Student: The target is a MoaD/ThiS family protein from Chloroflexota.
Target sequence: MRIFVIRHSPFAIRHSPFVIRHSSFVIRHLNCLMQIGLKLHSILRDYLPPETKGTTILALPNGATAAHLLAHLKIDRQCSILVNGQEVEDENHLLQDGDEVQMLIILGGGS
Starting binder, the first incumbent: QSVRITPRLLRELREFILFAAREMGIPLSEKEVERYQRKLAEWVKKNFYEEEDVREYLQIQPENPMYKNFFKNF

Predicted structure:
């Protein structure tokens, strides 16, 4: 079809350096990862590099839970987890892009 | 390495204990407050590196009811 070849205007738009670069990056970003703000309190800061002082931004796979975040950090001690200022009751809590997560040792818990 | 317990921090720990006791409806004598203050200070020395982090941690406690277990744990 002569019109089909000429009507590849979406394809011609995709050949623009800006559009092609933008759409490829956006598709990969939207489908793969989310970003989580993380703050660790007290001795939990030891699970991150010292220069971070317990504060960092992590990229996690979409669909990651609080349990996945704990595993990623290799934290195997009891702690409280707050997501956007609210305590998580279930480690299977689903995290969302842009969530602000804090982790705290249990008040009065053993060292 | 561990946080130093300054007079200011010591007062802030005492204020937290008084707040937690009020929220839990637990009457405390002056002697009991001093005992909890010493125990909390020792726990803080073992678990924190910086005074500001302790302050932030204690402020989180009033909005998240982890302080409800304070008197049970100490």
């Amino acid at each position: 079809m002569r019109i089909f070849v000429i009507r590849h205007s979406p394809f011609a738009i995709r050949h623009s350096p800006f559009v092609i670069r933008h759409s490829s990056f956006v598709i990969r970003h939207l489908n793969c990862l989310m970003q989580i703000g993380l703050k660790l309190h007290s001795i939990l800061r030891d699970y991150l590099p010292p220069e971070t002082k317990g504060t960092t931004i992590l990229a996690l796979p979409n669909g990651a839970t609080a349990a996945h975040l704990l595993a990623h950090l290799k934290i195997d001690r009891q702690c409280s987890i707050l997501v956007n200022g609210q305590e998580v009751e279930d480690e299977n809590h689903l995290l969302q892009d842009g969530d602000e997560v804090q982790m705290l040792i249990i008040l009065g818990g053993g060292s | 390495q561990s946080v130093r317990i300054t007079p200011r921090l010591l007062r802030e720990l005492r204020e937290f204990i008084l707040f937690a006791a009020r929220e839990m409806g637990i009457p405390l004598s002056e002697k009991e407050v001093e005992r909890y203050q010493r125990k909390l200070a020792e726990w803080v020395k073992k678990n924190f590196y910086e005074e500001e982090d302790v302050r932030e941690y204690l402020q989180i406690q009033p909005e998240n009811p982890m302080y409800k277990n304070f008197f049970k744990n100490f």
The structures and binding effects here are all computed, and only experiments could confirm them.

Student: First step: I to V at position 17 in helix 1, and P to G at position 65 in a loop. Neither old residue touches the target. Is this pair of swaps predicted to improve on the incumbent?

Tutor: Yes, a predicted improvement, so the double variant becomes the incumbent. V17 and G65 don't touch the target either. The contacts don't explain the gain, and nothing here separates the two swaps.

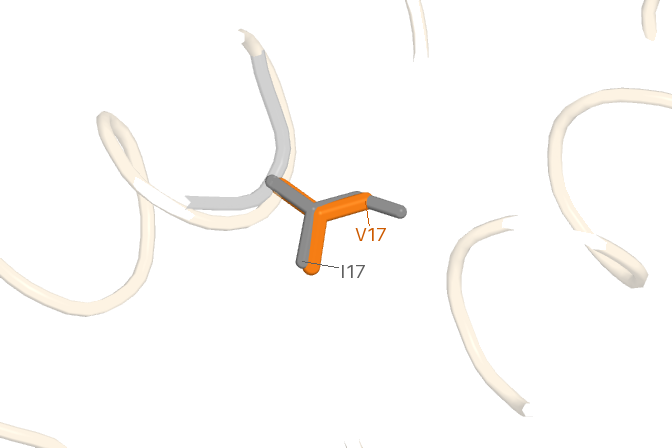
Close-up of I to V at position 17, with the old side chain gray and the new one orange; target residues are blue in these close-ups, but none is near enough to be drawn here. In every panel, a dashed line is a polar contact in that particular model; the discussion ignores those that don't recur across predictions.

Student: Next, three swaps together: F to M at position 48, D to Y at 53 and N to D at 69. F48 rests against target S42. D53 hydrogen-bonds to H41 and to the backbone of S42, and forms a salt bridge with R45. N69 only grazes I106 and L107. Quick sanity check: predicted gain, loss or wash?

Tutor: Loss, and a large one by prediction; the incumbent stays. M48 moves to target I105, and D69 touches nothing. Y53 contacts S42, I43, R45 and D46, with a side-chain hydrogen bond to D46, but its salt bridge is gone. Binder N47 also loses its backbone pairing with target I43. A likely factor is the missing negative charge facing R45, though three swaps came together.

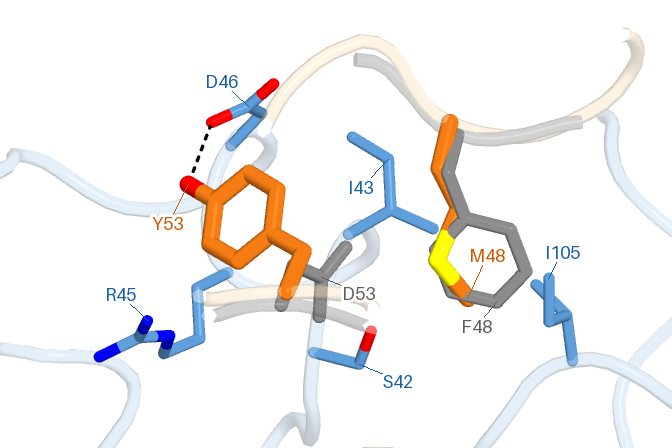
Close-up of D to Y at position 53 and F to M at position 48, with the old binder laid onto the new pose and target residues S42, I43, R45, D46 and I105 drawn.

Student: Now D to V at position 53 alone, replacing the same D53 with its bonds to target H41, S42 and R45. My supervisor wants to know: is this predicted to be a better binder than the incumbent?

Tutor: No, it's predicted to be a much poorer binder, and the incumbent holds. V53 makes only slight contact with S42 and R45. Valine has no charge and can't hydrogen-bond through its side chain, which probably accounts for much of the drop. This time the swap stands alone, so the loss belongs to position 53.

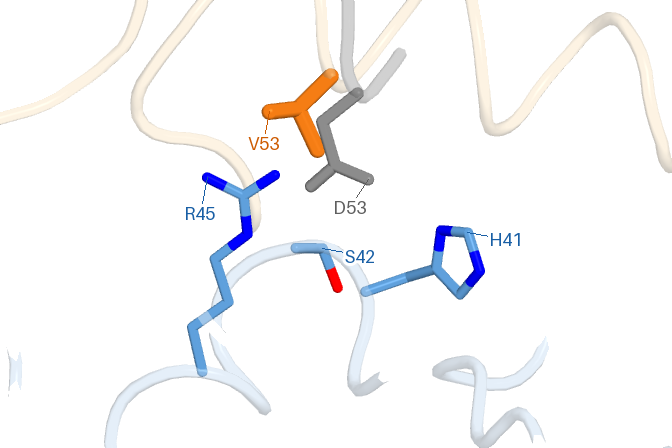
Close-up of D to V at position 53, with target residues H41, S42 and R45 drawn.

Student: What if the charge stays? This step has D to E at position 53, Q to A at 61 and E to R at 63. Q61 brushes target L104 and L107, and E63 touches nothing. Would this variant be predicted to improve on the incumbent?

Tutor: No, a predicted setback, so the incumbent is unchanged. E53 keeps the salt bridge with target R45 but loses the hydrogen bonds to H41 and S42. A61 and R63 make no target contact, and binder E50 loses its own salt bridge with R45. Glutamate's extra length may suit this spot less well than aspartate, but the three swaps can't be separated.

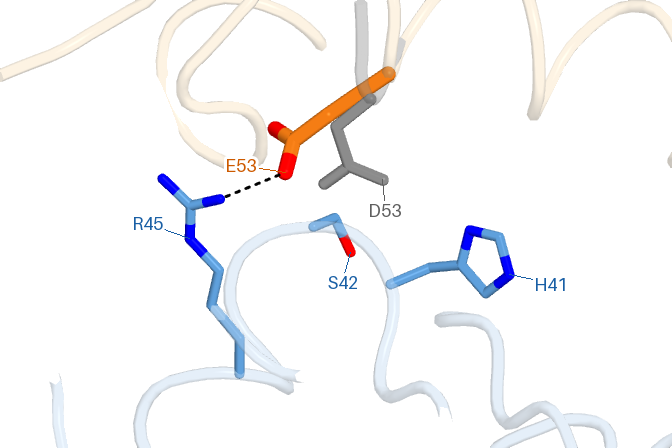
Close-up of D to E at position 53, with target residues H41, S42 and R45 drawn.

Student: Here's E to D at position 50, in the loop before helix 3. E50 forms a salt bridge with target R45. Sanity check: predicted gain, loss or wash?

Tutor: Gain, by prediction, and the variant becomes the incumbent. D50 keeps the salt bridge with R45, while binder N64 loses its contact with target L82. The shorter acid retains the charge that R45 calls for, but the listed contacts don't show why it should do better than glutamate.

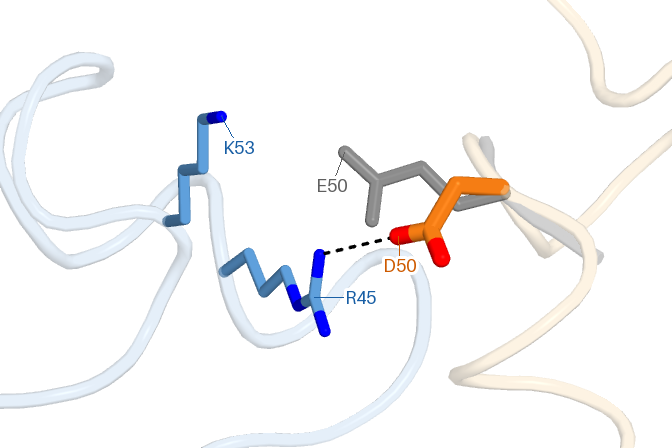
Close-up of E to D at position 50, with target residues R45 and K53 drawn.

Student: Three more swaps: S to N at position 2, E to I at 12 and P to K at 62. None of the old residues touches the target. Is the result predicted to be a better binder than the incumbent?

Tutor: Yes, it's the better binder by prediction, and it takes over as the incumbent. None of the new residues reaches the target. Elsewhere, binder I60 gains contact with target L82, while N64 loses a hydrogen bond to the backbone of E87. That mixed picture doesn't account for the gain, and no single swap can claim it.

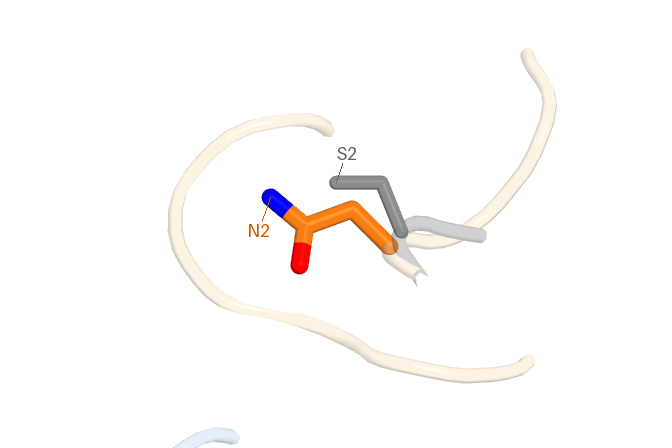
Close-up of S to N at position 2, with no target residue near enough to be drawn.

Student: This step combines Y to H at position 49, D to Q at 50 and N to T at 64. Y49 lies against target I43 and D46 and hydrogen-bonds to D46. D50 holds the salt bridge with R45, and N64 lightly touches L82, G85, Q86 and E87. Would that be a predicted improvement?

Tutor: No, a setback by prediction; the incumbent stays. H49 keeps the bond to D46 but leaves I43. T64 rests on L82. Q50 only skims R45, and D53 loses its hydrogen bonds to H41 and S42. Glutamine is uncharged, so it can't replace the salt bridge, which may be part of the problem. The swaps aren't isolated.

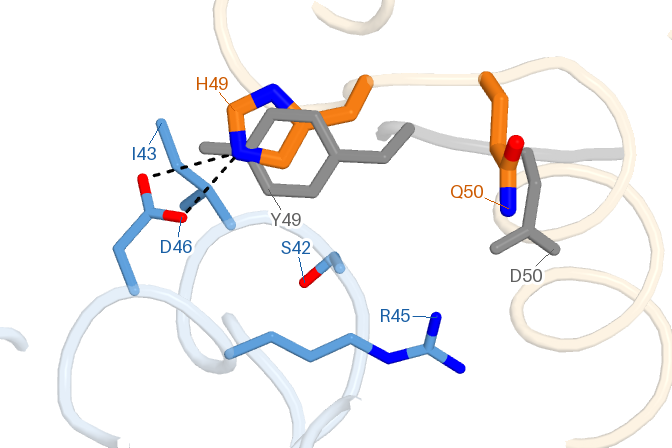
Close-up of Y to H at position 49 and D to Q at position 50, with target residues S42, I43, R45 and D46 drawn.

Student: N to W at position 47, near the end of helix 2. N47 pairs backbone to backbone with target I43 and touches I105. Predicted gain, loss or wash?

Tutor: Wash, by prediction, so the incumbent stays. W47 keeps the backbone pairing and the I105 contact, and adds contact with I43 and G110. The pairing doesn't depend on the side chain, which may be why such a large change is tolerated. The extra surface brings no predicted benefit.

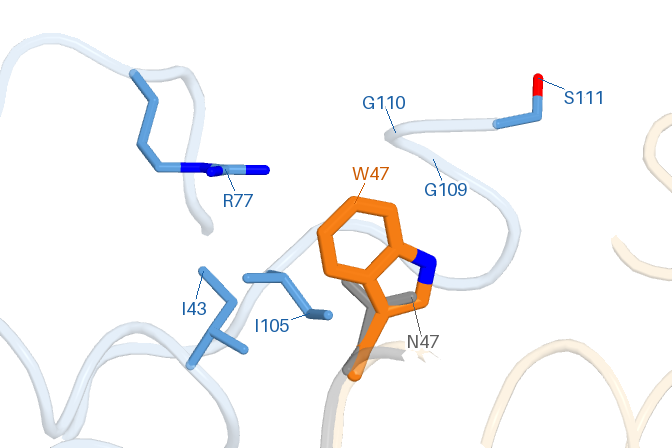
Close-up of N to W at position 47, with target residues I43, R77, I105, G109, G110 and S111 drawn.

Student: F to N at position 48, then, by itself. F48 sits against target S42. My supervisor is asking whether this is predicted to beat the incumbent.

Tutor: No, it's predicted to be a poorer binder, and the incumbent remains. N48 gains a hydrogen bond to S42. Nearby, though, D50 loses its salt bridge with R45, and D53 loses its contact and hydrogen bond with H41. Asparagine lacks the bulk of an aromatic ring, which may leave this corner less well supported.

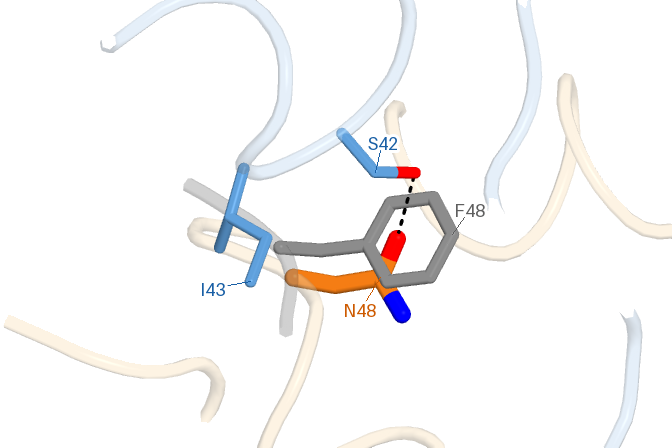
Close-up of F to N at position 48, with target residues S42 and I43 drawn.

Student: At the binder's C-terminus, F to N at position 74. F74 covers target L107 and G108. Is an improvement predicted?

Tutor: No, it's predicted to be a lateral change, and the incumbent is kept. N74 touches S111 instead. W43 and N73 lose hydrogen bonds to the backbones of G109 and L107, while binder residues Y36 and K39 gain contacts with G110 and S111. These changes may roughly cancel out.

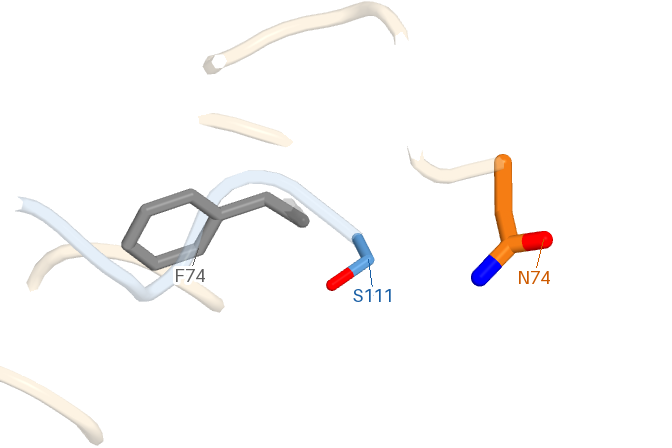
Close-up of F to N at position 74, with the old binder laid onto the new pose and target residue S111 drawn.

Student: Two swaps now: F to I at position 48 and E to M at 56. F48 touches target S42, and E56 forms a salt bridge with K39. Quick check: gain, loss or wash?

Tutor: Loss, and a large one in the predictions; the incumbent stays. I48 only skims S42 and I43, and M56 leans on H41. The salt bridge to K39 goes, as does D50's to R45, and D53 lets go of H41. Methionine has no charge to offer K39, a plausible contributor, but the pair isn't separated.

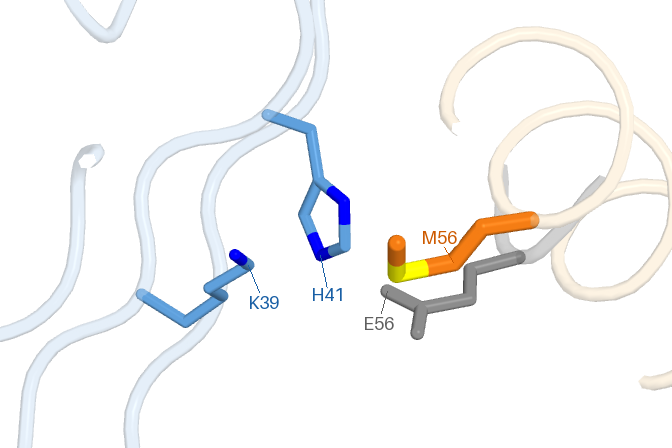
Close-up of E to M at position 56, with target residues K39 and H41 drawn.

Student: Y to Q at position 49 alone. Y49 contacts target I43 and D46, with a hydrogen bond to D46. Is the variant predicted to be the better binder?

Tutor: No, they're predicted to be on par, so the incumbent stays. Q49 gives up those contacts, but its side chain hydrogen-bonds to the backbone of S42. One polar contact may be standing in for another.

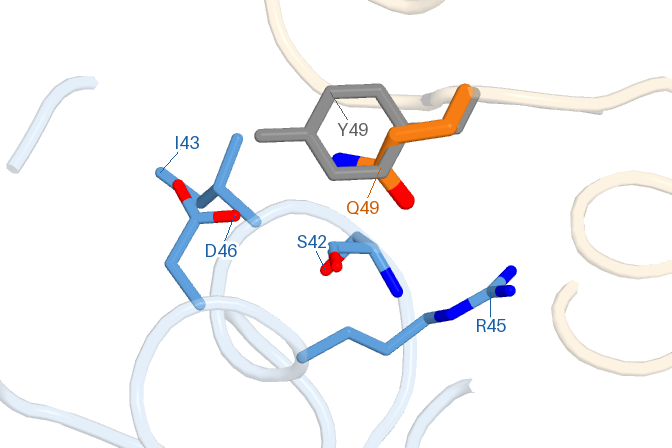
Close-up of Y to Q at position 49, with target residues S42, I43, R45 and D46 drawn.

Student: And Y to L at that same position 49, giving up the same contacts with I43 and D46? Would that improve on the incumbent?

Tutor: No, a predicted setback, and the incumbent holds. L49 doesn't engage the target, and D53 loses some contact with R45. Leucine's side chain can't hydrogen-bond, whereas tyrosine's and glutamine's can, which probably matters here.

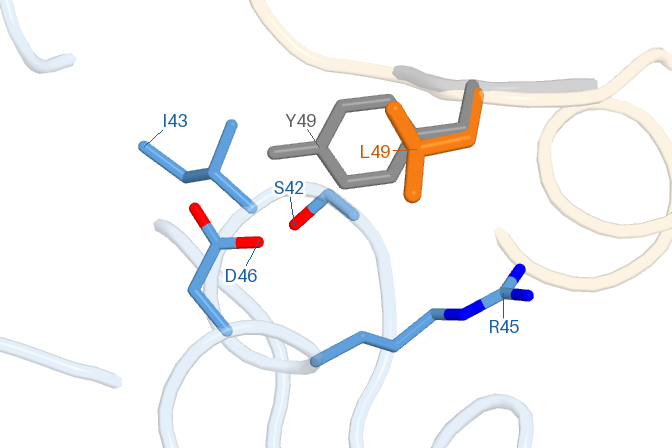
Close-up of Y to L at position 49, with target residues S42, I43, R45 and D46 drawn.

Student: Another trio: E to D at position 15, D to E at 53 and F to E at 70. E15 touches nothing, D53 engages H41, S42 and R45 as before, and F70 lies on target L107. Predicted gain, loss or wash?

Tutor: Loss, by prediction, with the incumbent unchanged. D15 is still clear of the target, and E70 touches I106 and L107. E53 again keeps only the salt bridge with R45, while D50 and E56 lose theirs to R45 and K39. Glutamate's length at position 53 may again be a poor fit, but the swaps came together.

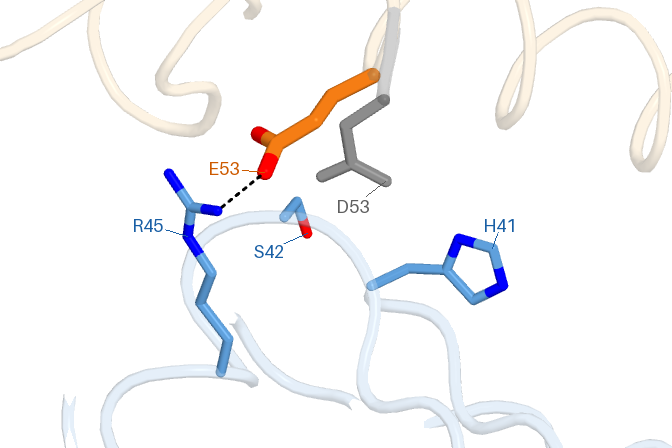
Close-up of D to E at position 53, with target residues H41, S42 and R45 drawn.

Student: N to F at position 47, E to R at 56 and Y to S at 57. N47 pairs with the I43 backbone and touches I105, and E56 bridges to K39. Y57 covers L104, I105 and L107 and hydrogen-bonds to the backbones of I105 and L107. Is this predicted to be a better binder?

Tutor: No, a far poorer one by prediction, and the incumbent stays. F47 keeps the pairing and adds contact with I43 and G110. R56 puts a positive charge near target R45, and S57 just grazes S42 and L104. Repulsion between like charges and the loss of tyrosine's large surface are both plausible causes, but the step can't apportion blame.

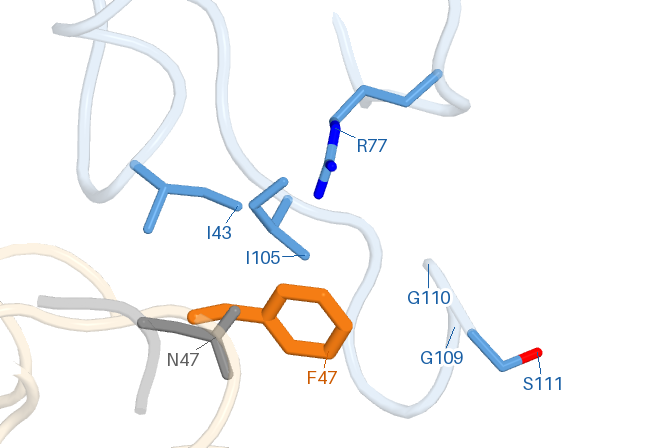
Close-up of N to F at position 47, with target residues I43, R77, I105, G109, G110 and S111 drawn.

Student: M to R at position 66 in helix 4. M66 touches target L82. Does the prediction show an improvement?

Tutor: No, a lateral change is predicted, so the incumbent stays. R66 forms a salt bridge with E87 and leaves L82. A charge pair seems to make up for the lost nonpolar contact, without adding more.

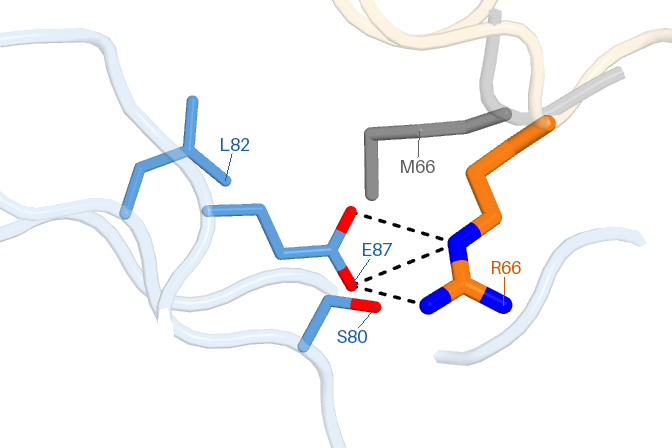
Close-up of M to R at position 66, with target residues S80, L82 and E87 drawn.

Student: N to D at position 47, where N47 has its backbone pairing with target I43 and its contact with I105. Sanity check: gain, loss or wash?

Tutor: Loss, the predictions say; the incumbent stays. D47 keeps the pairing and forms a salt bridge with R77, but leaves I105. D50 loses its salt bridge with R45, and D53 its hydrogen bond to H41. The new charge pair may not repay those losses.

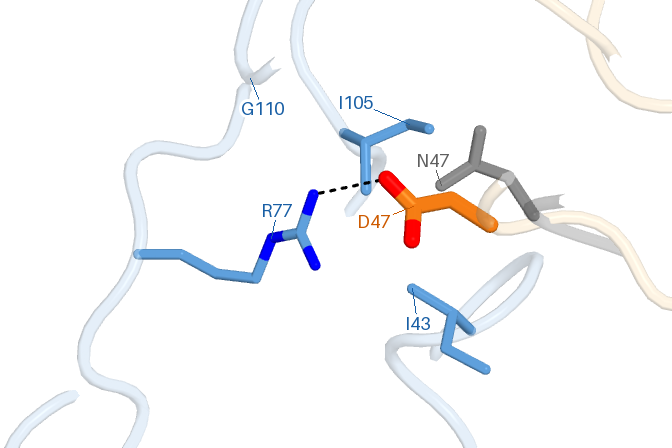
Close-up of N to D at position 47, with target residues I43, R77, I105 and G110 drawn.

Student: I to L at position 60 in helix 3. I60 contacts target L82 and L104. Is it predicted to be better than the incumbent?

Tutor: No, the two are predicted to be on par, and the incumbent stays. L60 keeps both contacts and adds H41. Isoleucine and leucine are similar in size and equally nonpolar, so a small effect makes sense.

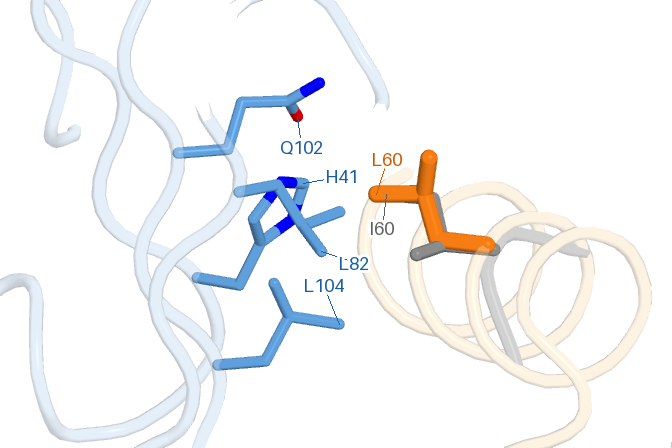
Close-up of I to L at position 60, with target residues H41, L82, Q102 and L104 drawn.

Student: So which design is the overall best?

Tutor: The incumbent that has stood since the N2, I12 and K62 step. It also carries V17, G65 and D50, and is predicted to be far better than the starting binder.
Final binder: QNVRITPRLLRILREFVLFAAREMGIPLSEKEVERYQRKLAEWVKKNFYDEEDVREYLQIQKENGMYKNFFKNF

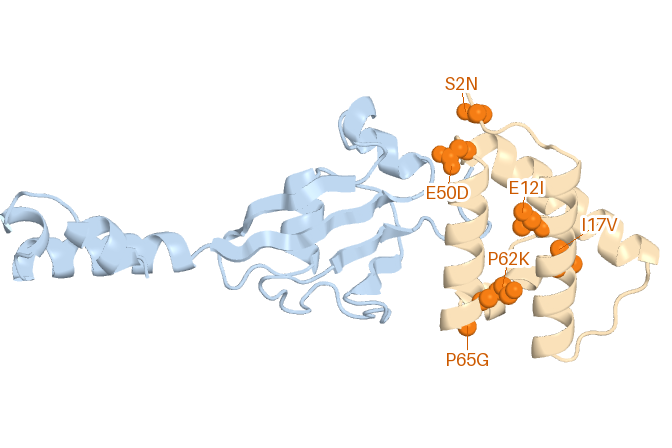
The whole final complex, with the target pale blue, the binder pale orange and the side chains that differ from the start shown as orange spheres.

Student: What does this target want from a binder?

Tutor: Above all, the predictions favor acids facing its basic patch. Keep D at 53: valine alone is far worse, and glutamate appears only in losing combinations. At 50, D is favored over E, and the one uncharged swap, to Q, sits in a losing trio. E56 faces K39; losing its negative charge goes with large predicted losses, though always alongside other swaps.

Beside that patch, keep an aromatic at 48, since asparagine alone is worse. Position 49 favors a side chain that can hydrogen-bond: Y and Q are on par, L is worse, and H is untested alone. At 47, N and W are on par, but D is worse.

The target's nonpolar stretch, L104 to G108, is met by F16, W43, Y57 and F70. Keeping these large side chains is sensible, though F16 and W43 are never varied, and Y57 and F70 change only in combinations. Positions 60, 66 and 74 look more forgiving: L, R and N respectively are predicted to be on par there.

Avoid stripping negative charge from around R45 and K39, or placing positive charge there. And don't ignore residues away from the interface: two of the three predicted improvements come from swaps that never touch the target, for reasons the contacts don't reveal.